# An antibody Fv against acyl carrier protein, mutation by mutation

Our target was acyl carrier protein, the small protein that holds growing chains during fatty acid synthesis. The site was a largely helical, acidic surface with hydrophobic patches.

Target sequence: MDERFLKVTAIISEQLDVDIEKITLETSLIDDLEADSLDVVELIMAFEDEFGTKIDETALENIQTVDDIINAIS

Starting Fv: VH: QVQLVQSGAEVKKPGASVKVSCKASGYNFTSRSIHWVRQAPGQGLEWMGRIMTPMGDTKYAPRLQDRVTMTRDTSTSTVYMELSSLRSEDTAVYYCARRSRDKKIYWGQGTTVTVSS VL: DVVMTQSPLSLPVTLGQPASISCKSSQSLLSYYGITLLNWFQQRPGQSPRRLIYWVSNRVSGVPDRFSGSGSGTDFTLKISRVEAEDVGVYYCMQELNGHYTFGQGTRLEIK

In silico complex, binder last:
Amino acid sequence: MDERFLKVTAIISEQLDVDIEKITLETSLIDDLEADSLDVVELIMAFEDEFGTKIDETALENIQTVDDIINAIS
Amino acid sequence: QVQLVQSGAEVKKPGASVKVSCKASGYNFTSRSIHWVRQAPGQGLEWMGRIMTPMGDTKYAPRLQDRVTMTRDTSTSTVYMELSSLRSEDTAVYYCARRSRDKKIYWGQGTTVTVSS
Amino acid sequence: DVVMTQSPLSLPVTLGQPASISCKSSQSLLSYYGITLLNWFQQRPGQSPRRLIYWVSNRVSGVPDRFSGSGSGTDFTLKISRVEAEDVGVYYCMQELNGHYTFGQGTRLEIK
């Protein structure tokens, strides 16, 4: 099981108050988890803090699913 | 109803260690990080760090990182904060806390740790 | 570390009058995404702290609208438009930039 996936889903579960077991690579932040634009920004800041990376504006615009997040922090 | 119940007061000598527990109930323990904040008598608040409960990942305040250790036991829904090499300036009330999406914070009742020679 | 400096440290106020607390940070609290990561906390006597304001000016639900926050960059203000007896306590600003949290020294609000 990918350590990055586990950390990403833990952060999403905490910030959006959703069951960690229901989050998959295909889960959409907006469509499936009902994140608004501020939720997404807060999540991205949390991911950057956890993984020590910077997600640029171009990559941010392409993020819709958990898999997109995993690729952006890689 | 979310509750964080901490262990009782401790009196320690300089150079010793203290381990404070924080038992969580009323929510899914593995869905929230637990933060630790302390407050020395008559002084302000100091964030010590946090632990992510599913995996046990920690982040510590740089000032304390060499002396603080946070762990969790998912089977008992309990987080522990251990502070080593105690000094008199570590005398404080120690709080565990968790955050929520609505920006409220749920606090434990606090644990008084007194370090005296 | 980001240092948070509050003034005044002691604030005696007459009931019904306004109060204002200043908080300055040692560096900008503006994130790359345009959110300024400044919070205000209240600690009433004998109680745990509670968050009043997040991201400069947003009140946490249940916080009376007599509390308001403002500021940008490094300079921030908490205002209470009309002080009530229940407002007695210590007020802290807190920054959360880069996942590290630091508090101001606190401002003790008292009724004179």

Every structure and binding effect you will meet here was computed, not measured. Antibody residues carry H: or L: for the heavy or light chain, target residues have no prefix, and numbering is sequential along each chain. Each candidate was compared with the reference, the best design so far.

## 1. L:Tyr32 to Leu

Changing L:Tyr32 to Leu in CDR-L1 weakened predicted binding. The tyrosine had only grazed Lys54, and the variant could not be placed confidently, so the contacts offered little explanation.

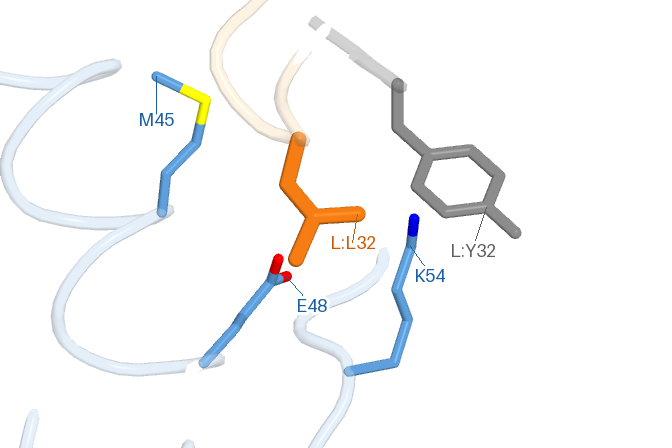
L:Tyr32 to Leu laid onto the earlier pose, with the old side chain gray, the new one orange, and target Met45, Glu48 and Lys54 blue. Throughout, dashed lines are the polar contacts of just the one model drawn; the discussion ignores those that don't recur across predictions.

## 2. L:Ser31 to Gly

Next door, L:Ser31 to Gly ranked worse. Serine had brushed Met45, and no reliable pose emerged without it. Glycine's flexibility may have loosened the loop.

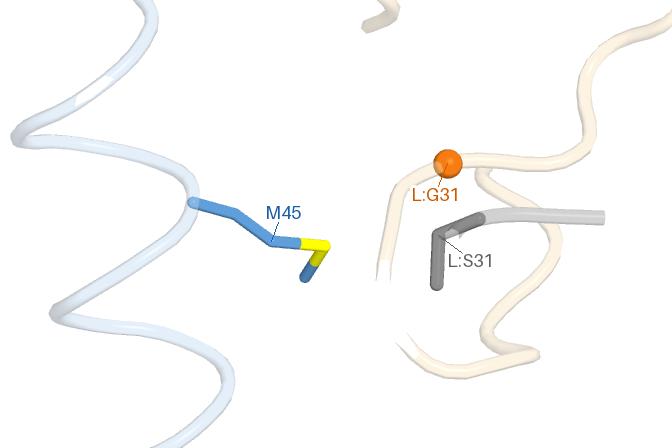
L:Ser31 to Gly beside target Met45.

## 3. H:Met52 to Ile

In CDR-H2, H:Met52 to Ile underperformed in silico. Methionine had rested lightly against Lys7, Ala10, Ile11 and Glu50. A branched side chain perhaps fitted less easily, although its placement was uncertain.

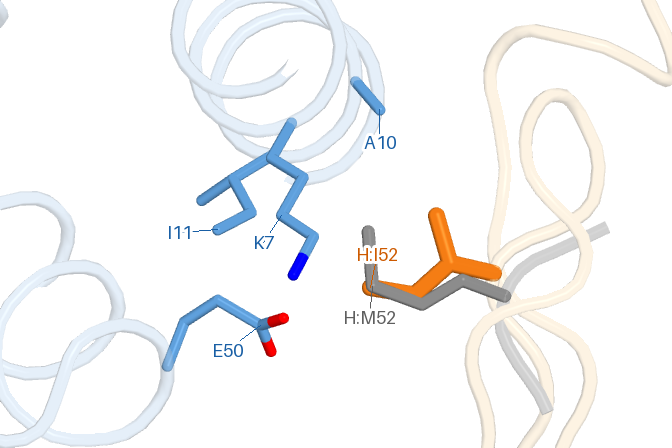
H:Met52 to Ile among target Lys7, Ala10, Ile11 and Glu50.

## 4. H:Ser33 to Thr and H:Lys103 to Ile

Pairing H:Ser33 to Thr in CDR-H1 with H:Lys103 to Ile in CDR-H3 came out behind in the prediction. The serine had hydrogen-bonded to Glu14, and the lysine had formed a salt bridge with Glu42. Isoleucine could not supply that charge, but with paired mutations and no trustworthy pose, the cause stayed open.

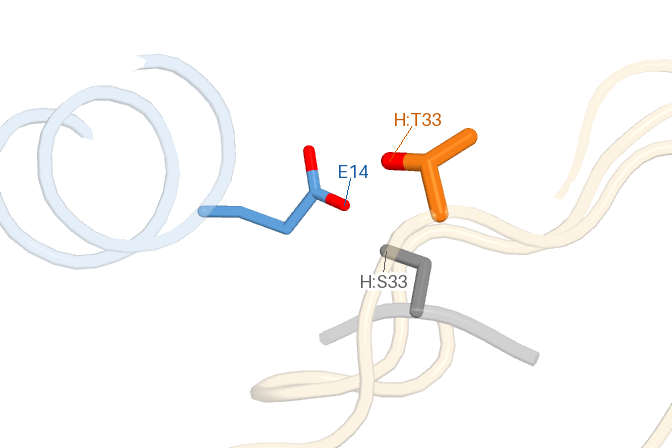
H:Ser33 to Thr beside target Glu14.

## 5. H:Arg32 to Lys and H:Ser33 to Arg

The CDR-H1 pair H:Arg32 to Lys and H:Ser33 to Arg ranked worse. The original residues had both engaged Glu14, with the arginine also salt-bridging Asp17. The new arrangement was unresolved, but extra positive charge evidently guaranteed nothing, even against an acidic surface.

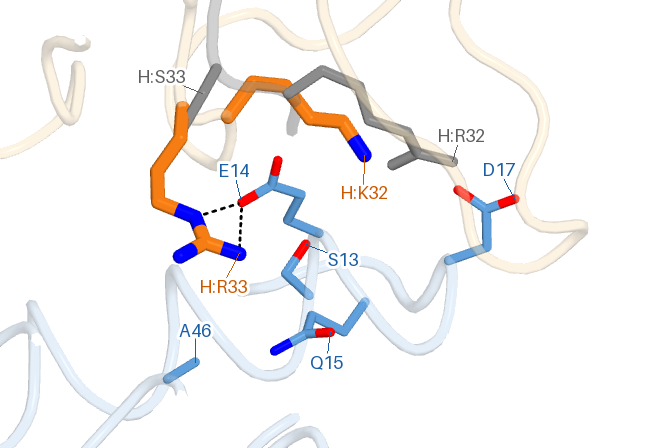
H:Arg32 to Lys and H:Ser33 to Arg near target Ser13, Glu14, Gln15 and Asp17.

## 6. L:Tyr33 to Leu

With L:Tyr33 to Leu in CDR-L1, the candidate was expected to be a weaker binder. Tyrosine had lain against Val41, Ile44, Met45, Glu48 and Leu60, hydrogen-bonding to Glu48 and the Ile55 backbone. Leucine gave no dependable pose, plausibly because it lacked both the broad ring and the hydroxyl.

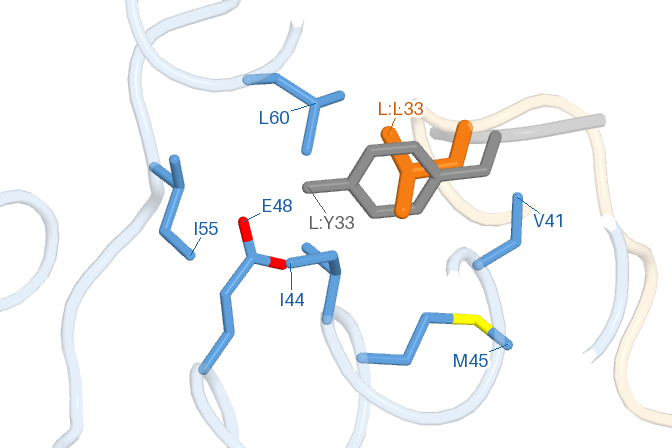
L:Tyr33 to Leu with target Val41, Ile44, Met45, Glu48, Ile55 and Leu60.

## 7. H:Arg99 to Asn and L:Ser31 to Ile

Combining H:Arg99 to Asn in CDR-H3 with L:Ser31 to Ile underperformed in silico, so the start remained the reference. Neutral asparagine could not keep arginine's salt bridge to Glu14, while isoleucine added bulk where serine had skimmed Met45. Either could have mattered, and the pose was uncertain.

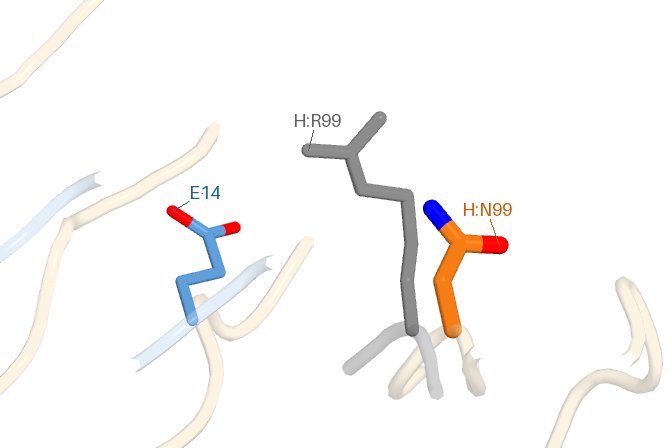
H:Arg99 to Asn beside target Glu14.

## 8. L:Tyr32 to Arg

L:Tyr32 to Arg came out far ahead in the prediction and became the reference. Where tyrosine had hardly reached Lys54, arginine lay against it, salt-bridged Glu48 and hydrogen-bonded to the Ile55 backbone, a bond that L:Tyr33 gave up. Its reach and charged tip apparently outweighed any repulsion from Lys54. Elsewhere, H:Asp57 gained packing against Lys7, and H:Arg101 against Asp17.

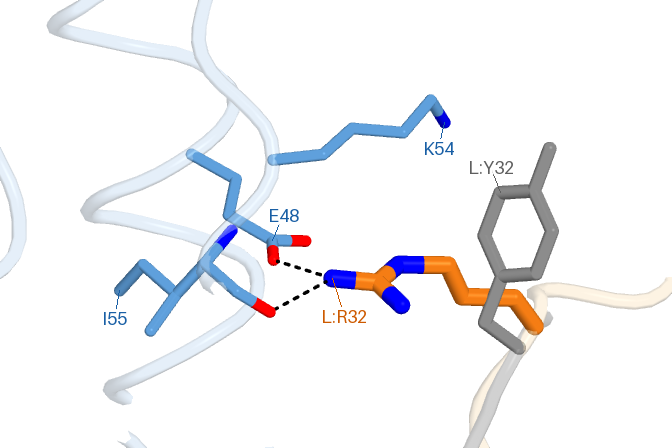
L:Tyr32 to Arg with target Glu48, Lys54 and Ile55.

## 9. H:Arg50 to Lys and L:Arg32 to Gly

H:Arg50 to Lys in CDR-H2, together with L:Arg32 to Gly, made predicted binding far weaker. Glycine had no side chain to offer Glu48, Lys54 or Ile55, a likely cost. Without a credible pose, we could not tell whether lysine preserved the salt bridge from H:Arg50 to Glu50.

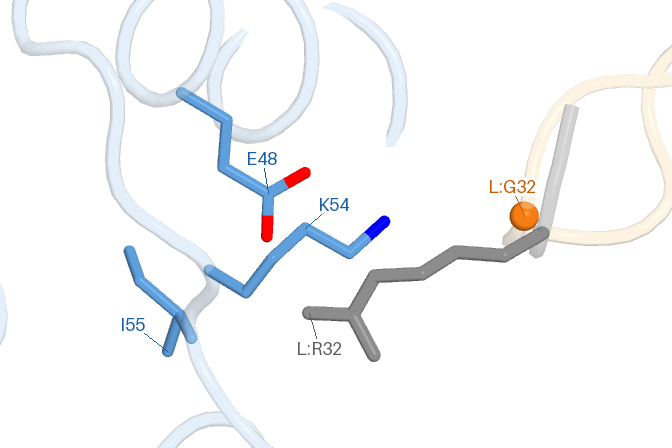
L:Arg32 to Gly with target Glu48, Lys54 and Ile55.

## 10. H:Ser33 to Phe

H:Ser33 to Phe outperformed the reference in silico and was carried forward. Serine's side-chain hydrogen bond to Glu14 disappeared, but the backbone bond survived, and the ring settled against Ala10, Ile11 and Glu14. Covering that partly hydrophobic patch probably repaid the loss. Nearby, H:Ser31 gained hydrogen bonds to Ser13 and the Ile20 backbone, and H:Arg32 to the Ser13 backbone.

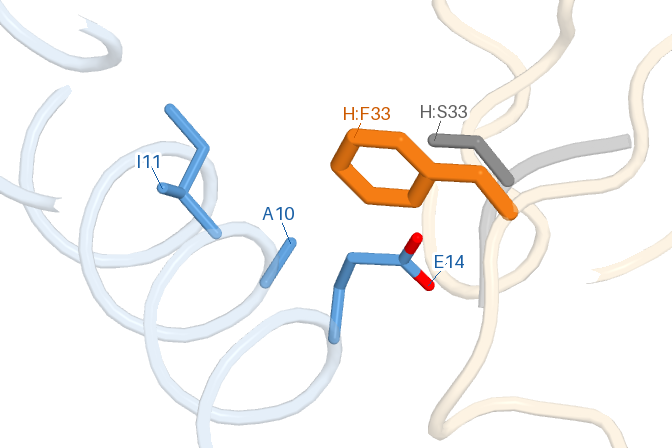
H:Ser33 to Phe with target Ala10, Ile11 and Glu14.

## 11. H:Arg32 to His and H:Pro54 to Val

H:Arg32 to His with H:Pro54 to Val in CDR-H2 ranked better, and both joined the reference. Histidine traded arginine's Asp17 salt bridge for hydrogen bonds to Glu14 and Asp17, nestling against both. Valine touched Ile20 as proline had. Meanwhile, H:Ser31 exchanged its side-chain bond to Ser13 for a backbone-to-backbone bond with Glu14. CDR-H1 may have fitted more closely, but neither mutation was tested alone.

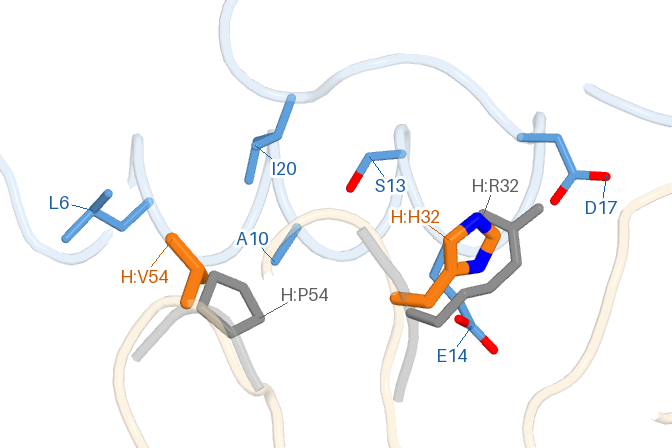
H:Arg32 to His and H:Pro54 to Val near target Glu14, Asp17 and Ile20.

## 12. H:Met52 to Asn and H:Ser100 to Arg

H:Met52 to Asn plus H:Ser100 to Arg in CDR-H3 fell far behind in the prediction. Methionine had by now packed against Lys7 and Glu50, whereas asparagine merely grazed Ala10. Arginine, like serine, scarcely met Asp17. Although H:Val54 gained contact with Ala10, Glu14 lost its hydrogen bond with H:His32 and its salt bridge with H:Arg99, and the bridge from H:Asp57 to Lys7 broke. Either mutation might have unsettled these neighbors.

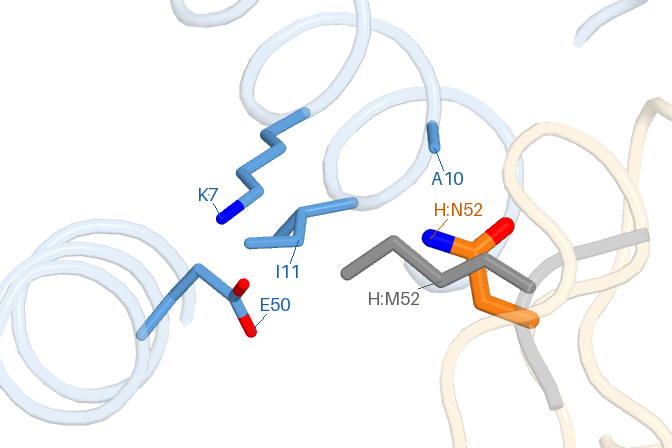
H:Met52 to Asn among target Lys7, Ala10, Ile11 and Glu50.

## 13. H:Arg101 to Lys

In CDR-H3, H:Arg101 to Lys ranked about level and was not kept. Lysine preserved the Asp39 salt bridge, the packing against Leu16 and Asp17, and the backbone hydrogen bond to Asp17. The bond to the Glu34 backbone vanished, which suggested that it was dispensable.

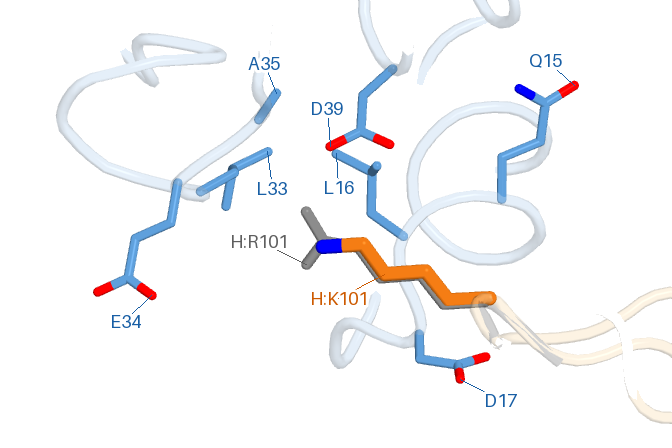
H:Arg101 to Lys near target Leu16, Asp17, Glu34 and Asp39.

## 14. H:Thr30 to Ala

H:Thr30 to Ala in CDR-H1 left predicted binding essentially unchanged, and the reference stood. Threonine had only brushed Ile20 and Glu21, and alanine still brushed Ile20, so there was probably little to lose.

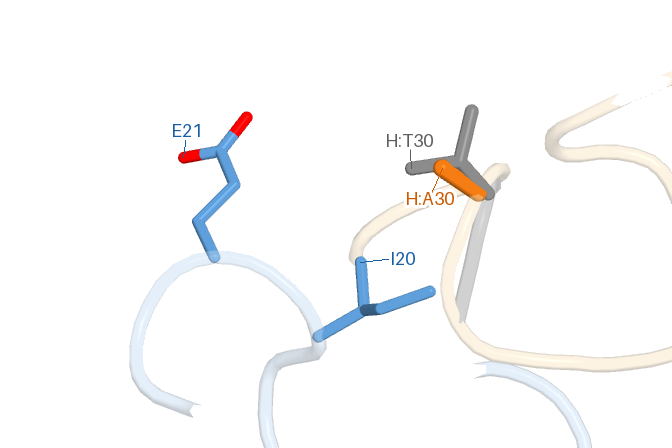
H:Thr30 to Ala beside target Ile20 and Glu21.

## 15. H:Ser31 to His

H:Ser31 to His performed about equally in silico and was not adopted. This CDR-H1 residue's backbone still bonded to Ser13 and Glu14. Histidine added packing against Asp19 and a hydrogen bond to Glu21, but the bond to the Ile20 backbone went, as did that between H:Asn28 and Asp19. Gains and losses seemingly cancelled.

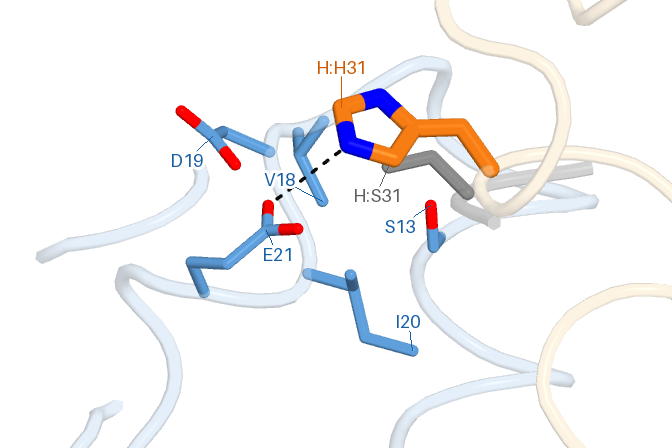
H:Ser31 to His near target Ser13, Asp19, Ile20 and Glu21.

## 16. H:Phe33 to Leu and H:Asp57 to Pro

With H:Phe33 to Leu and, in CDR-H2, H:Asp57 to Pro, the candidate was expected to be a far weaker binder. Leucine still touched Glu14 but lost the backbone bond to it, along with the packing against Ala10 and Ile11. Proline removed an acid near Glu3 and Glu50, yet replaced the Lys7 salt bridge with simple packing, and H:Met55 lost its own contact with Lys7. New contacts elsewhere, to Ile11, Gln15 and Asp49, apparently could not compensate. Each mutation's share remained unknown.

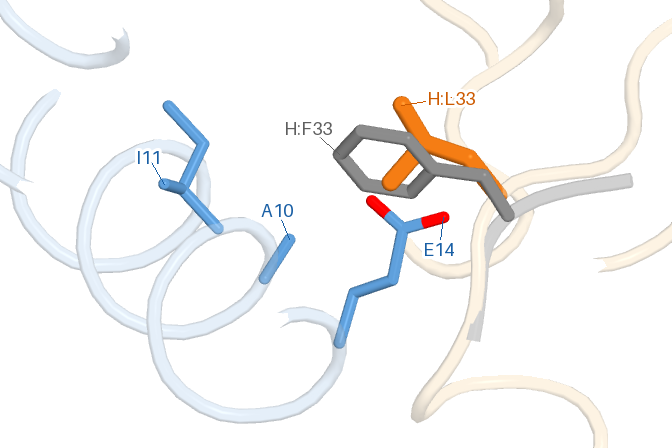
H:Phe33 to Leu with target Ala10, Ile11 and Glu14.

## 17. L:Trp55 to His

In CDR-L2, L:Trp55 to His came out about even in the prediction, so tryptophan stayed. Histidine retained the packing against Glu42, added a hydrogen bond to it and reached Leu38, perhaps making up for its smaller ring.

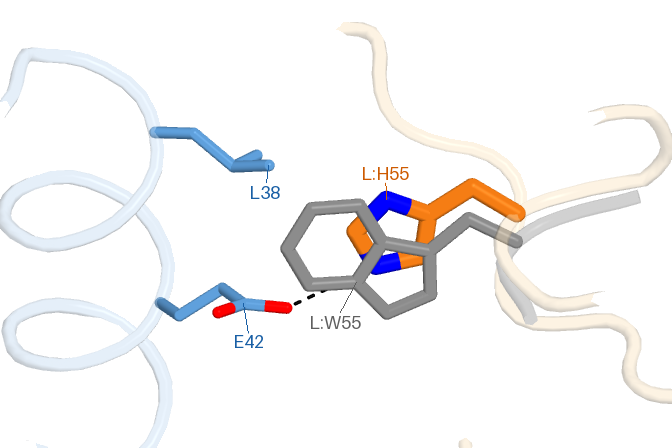
L:Trp55 to His beside target Leu38 and Glu42.

## What the predictions favored

The best design overall was candidate 11, which ranked far better than the start. It carried L:Tyr32 to Arg, H:Ser33 to Phe, H:Arg32 to His and H:Pro54 to Val.

Final Fv: VH: QVQLVQSGAEVKKPGASVKVSCKASGYNFTSHFIHWVRQAPGQGLEWMGRIMTVMGDTKYAPRLQDRVTMTRDTSTSTVYMELSSLRSEDTAVYYCARRSRDKKIYWGQGTTVTVSS VL: DVVMTQSPLSLPVTLGQPASISCKSSQSLLSRYGITLLNWFQQRPGQSPRRLIYWVSNRVSGVPDRFSGSGSGTDFTLKISRVEAEDVGVYYCMQELNGHYTFGQGTRLEIK

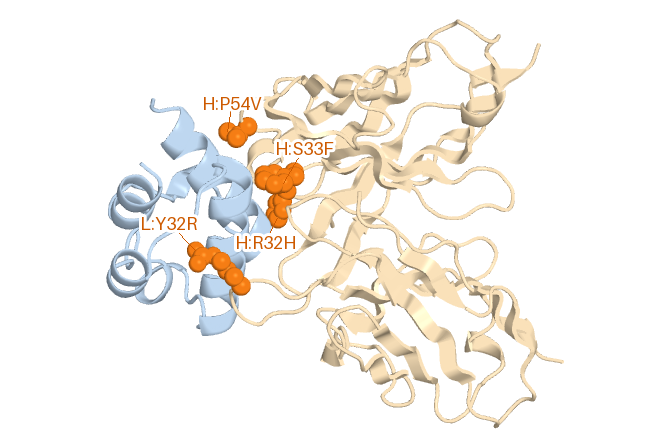
The final complex, with the target pale blue, the binder pale orange and side chains that differ from the start as orange spheres.

So what did this target want? The predictions favored positive side chains positioned to meet particular acids: L:Arg32 at Glu48, H:Arg50 at Glu50, H:Lys59 at Asp49, H:Arg98 at Asp17, H:Arg99 at Glu14, H:Lys103 at Glu42, and either arginine or lysine at H:101 for Asp39. Of these, L:Arg32 had the clearest support, while several others rested on modelled contacts alone.

They also favored aromatic rings over the hydrophobic patches, with L:Tyr33 around Val41, Ile44 and Met45, and H:Phe33 on Ala10 and Ile11. Flexible methionine suited H:52, and H:His32 with H:Val54 was favored as a pair. Positions H:30, H:31 and L:55 tolerated the substitutions tried.

The changes to avoid, by these predictions, were leucine at L:32 or L:33, glycine at L:31 and isoleucine at H:52. Less certainly, the paired mutations argued against replacing salt-bridging residues in CDR-H2 and CDR-H3, or adding arginine at H:33 or H:100 just because an acid lay nearby.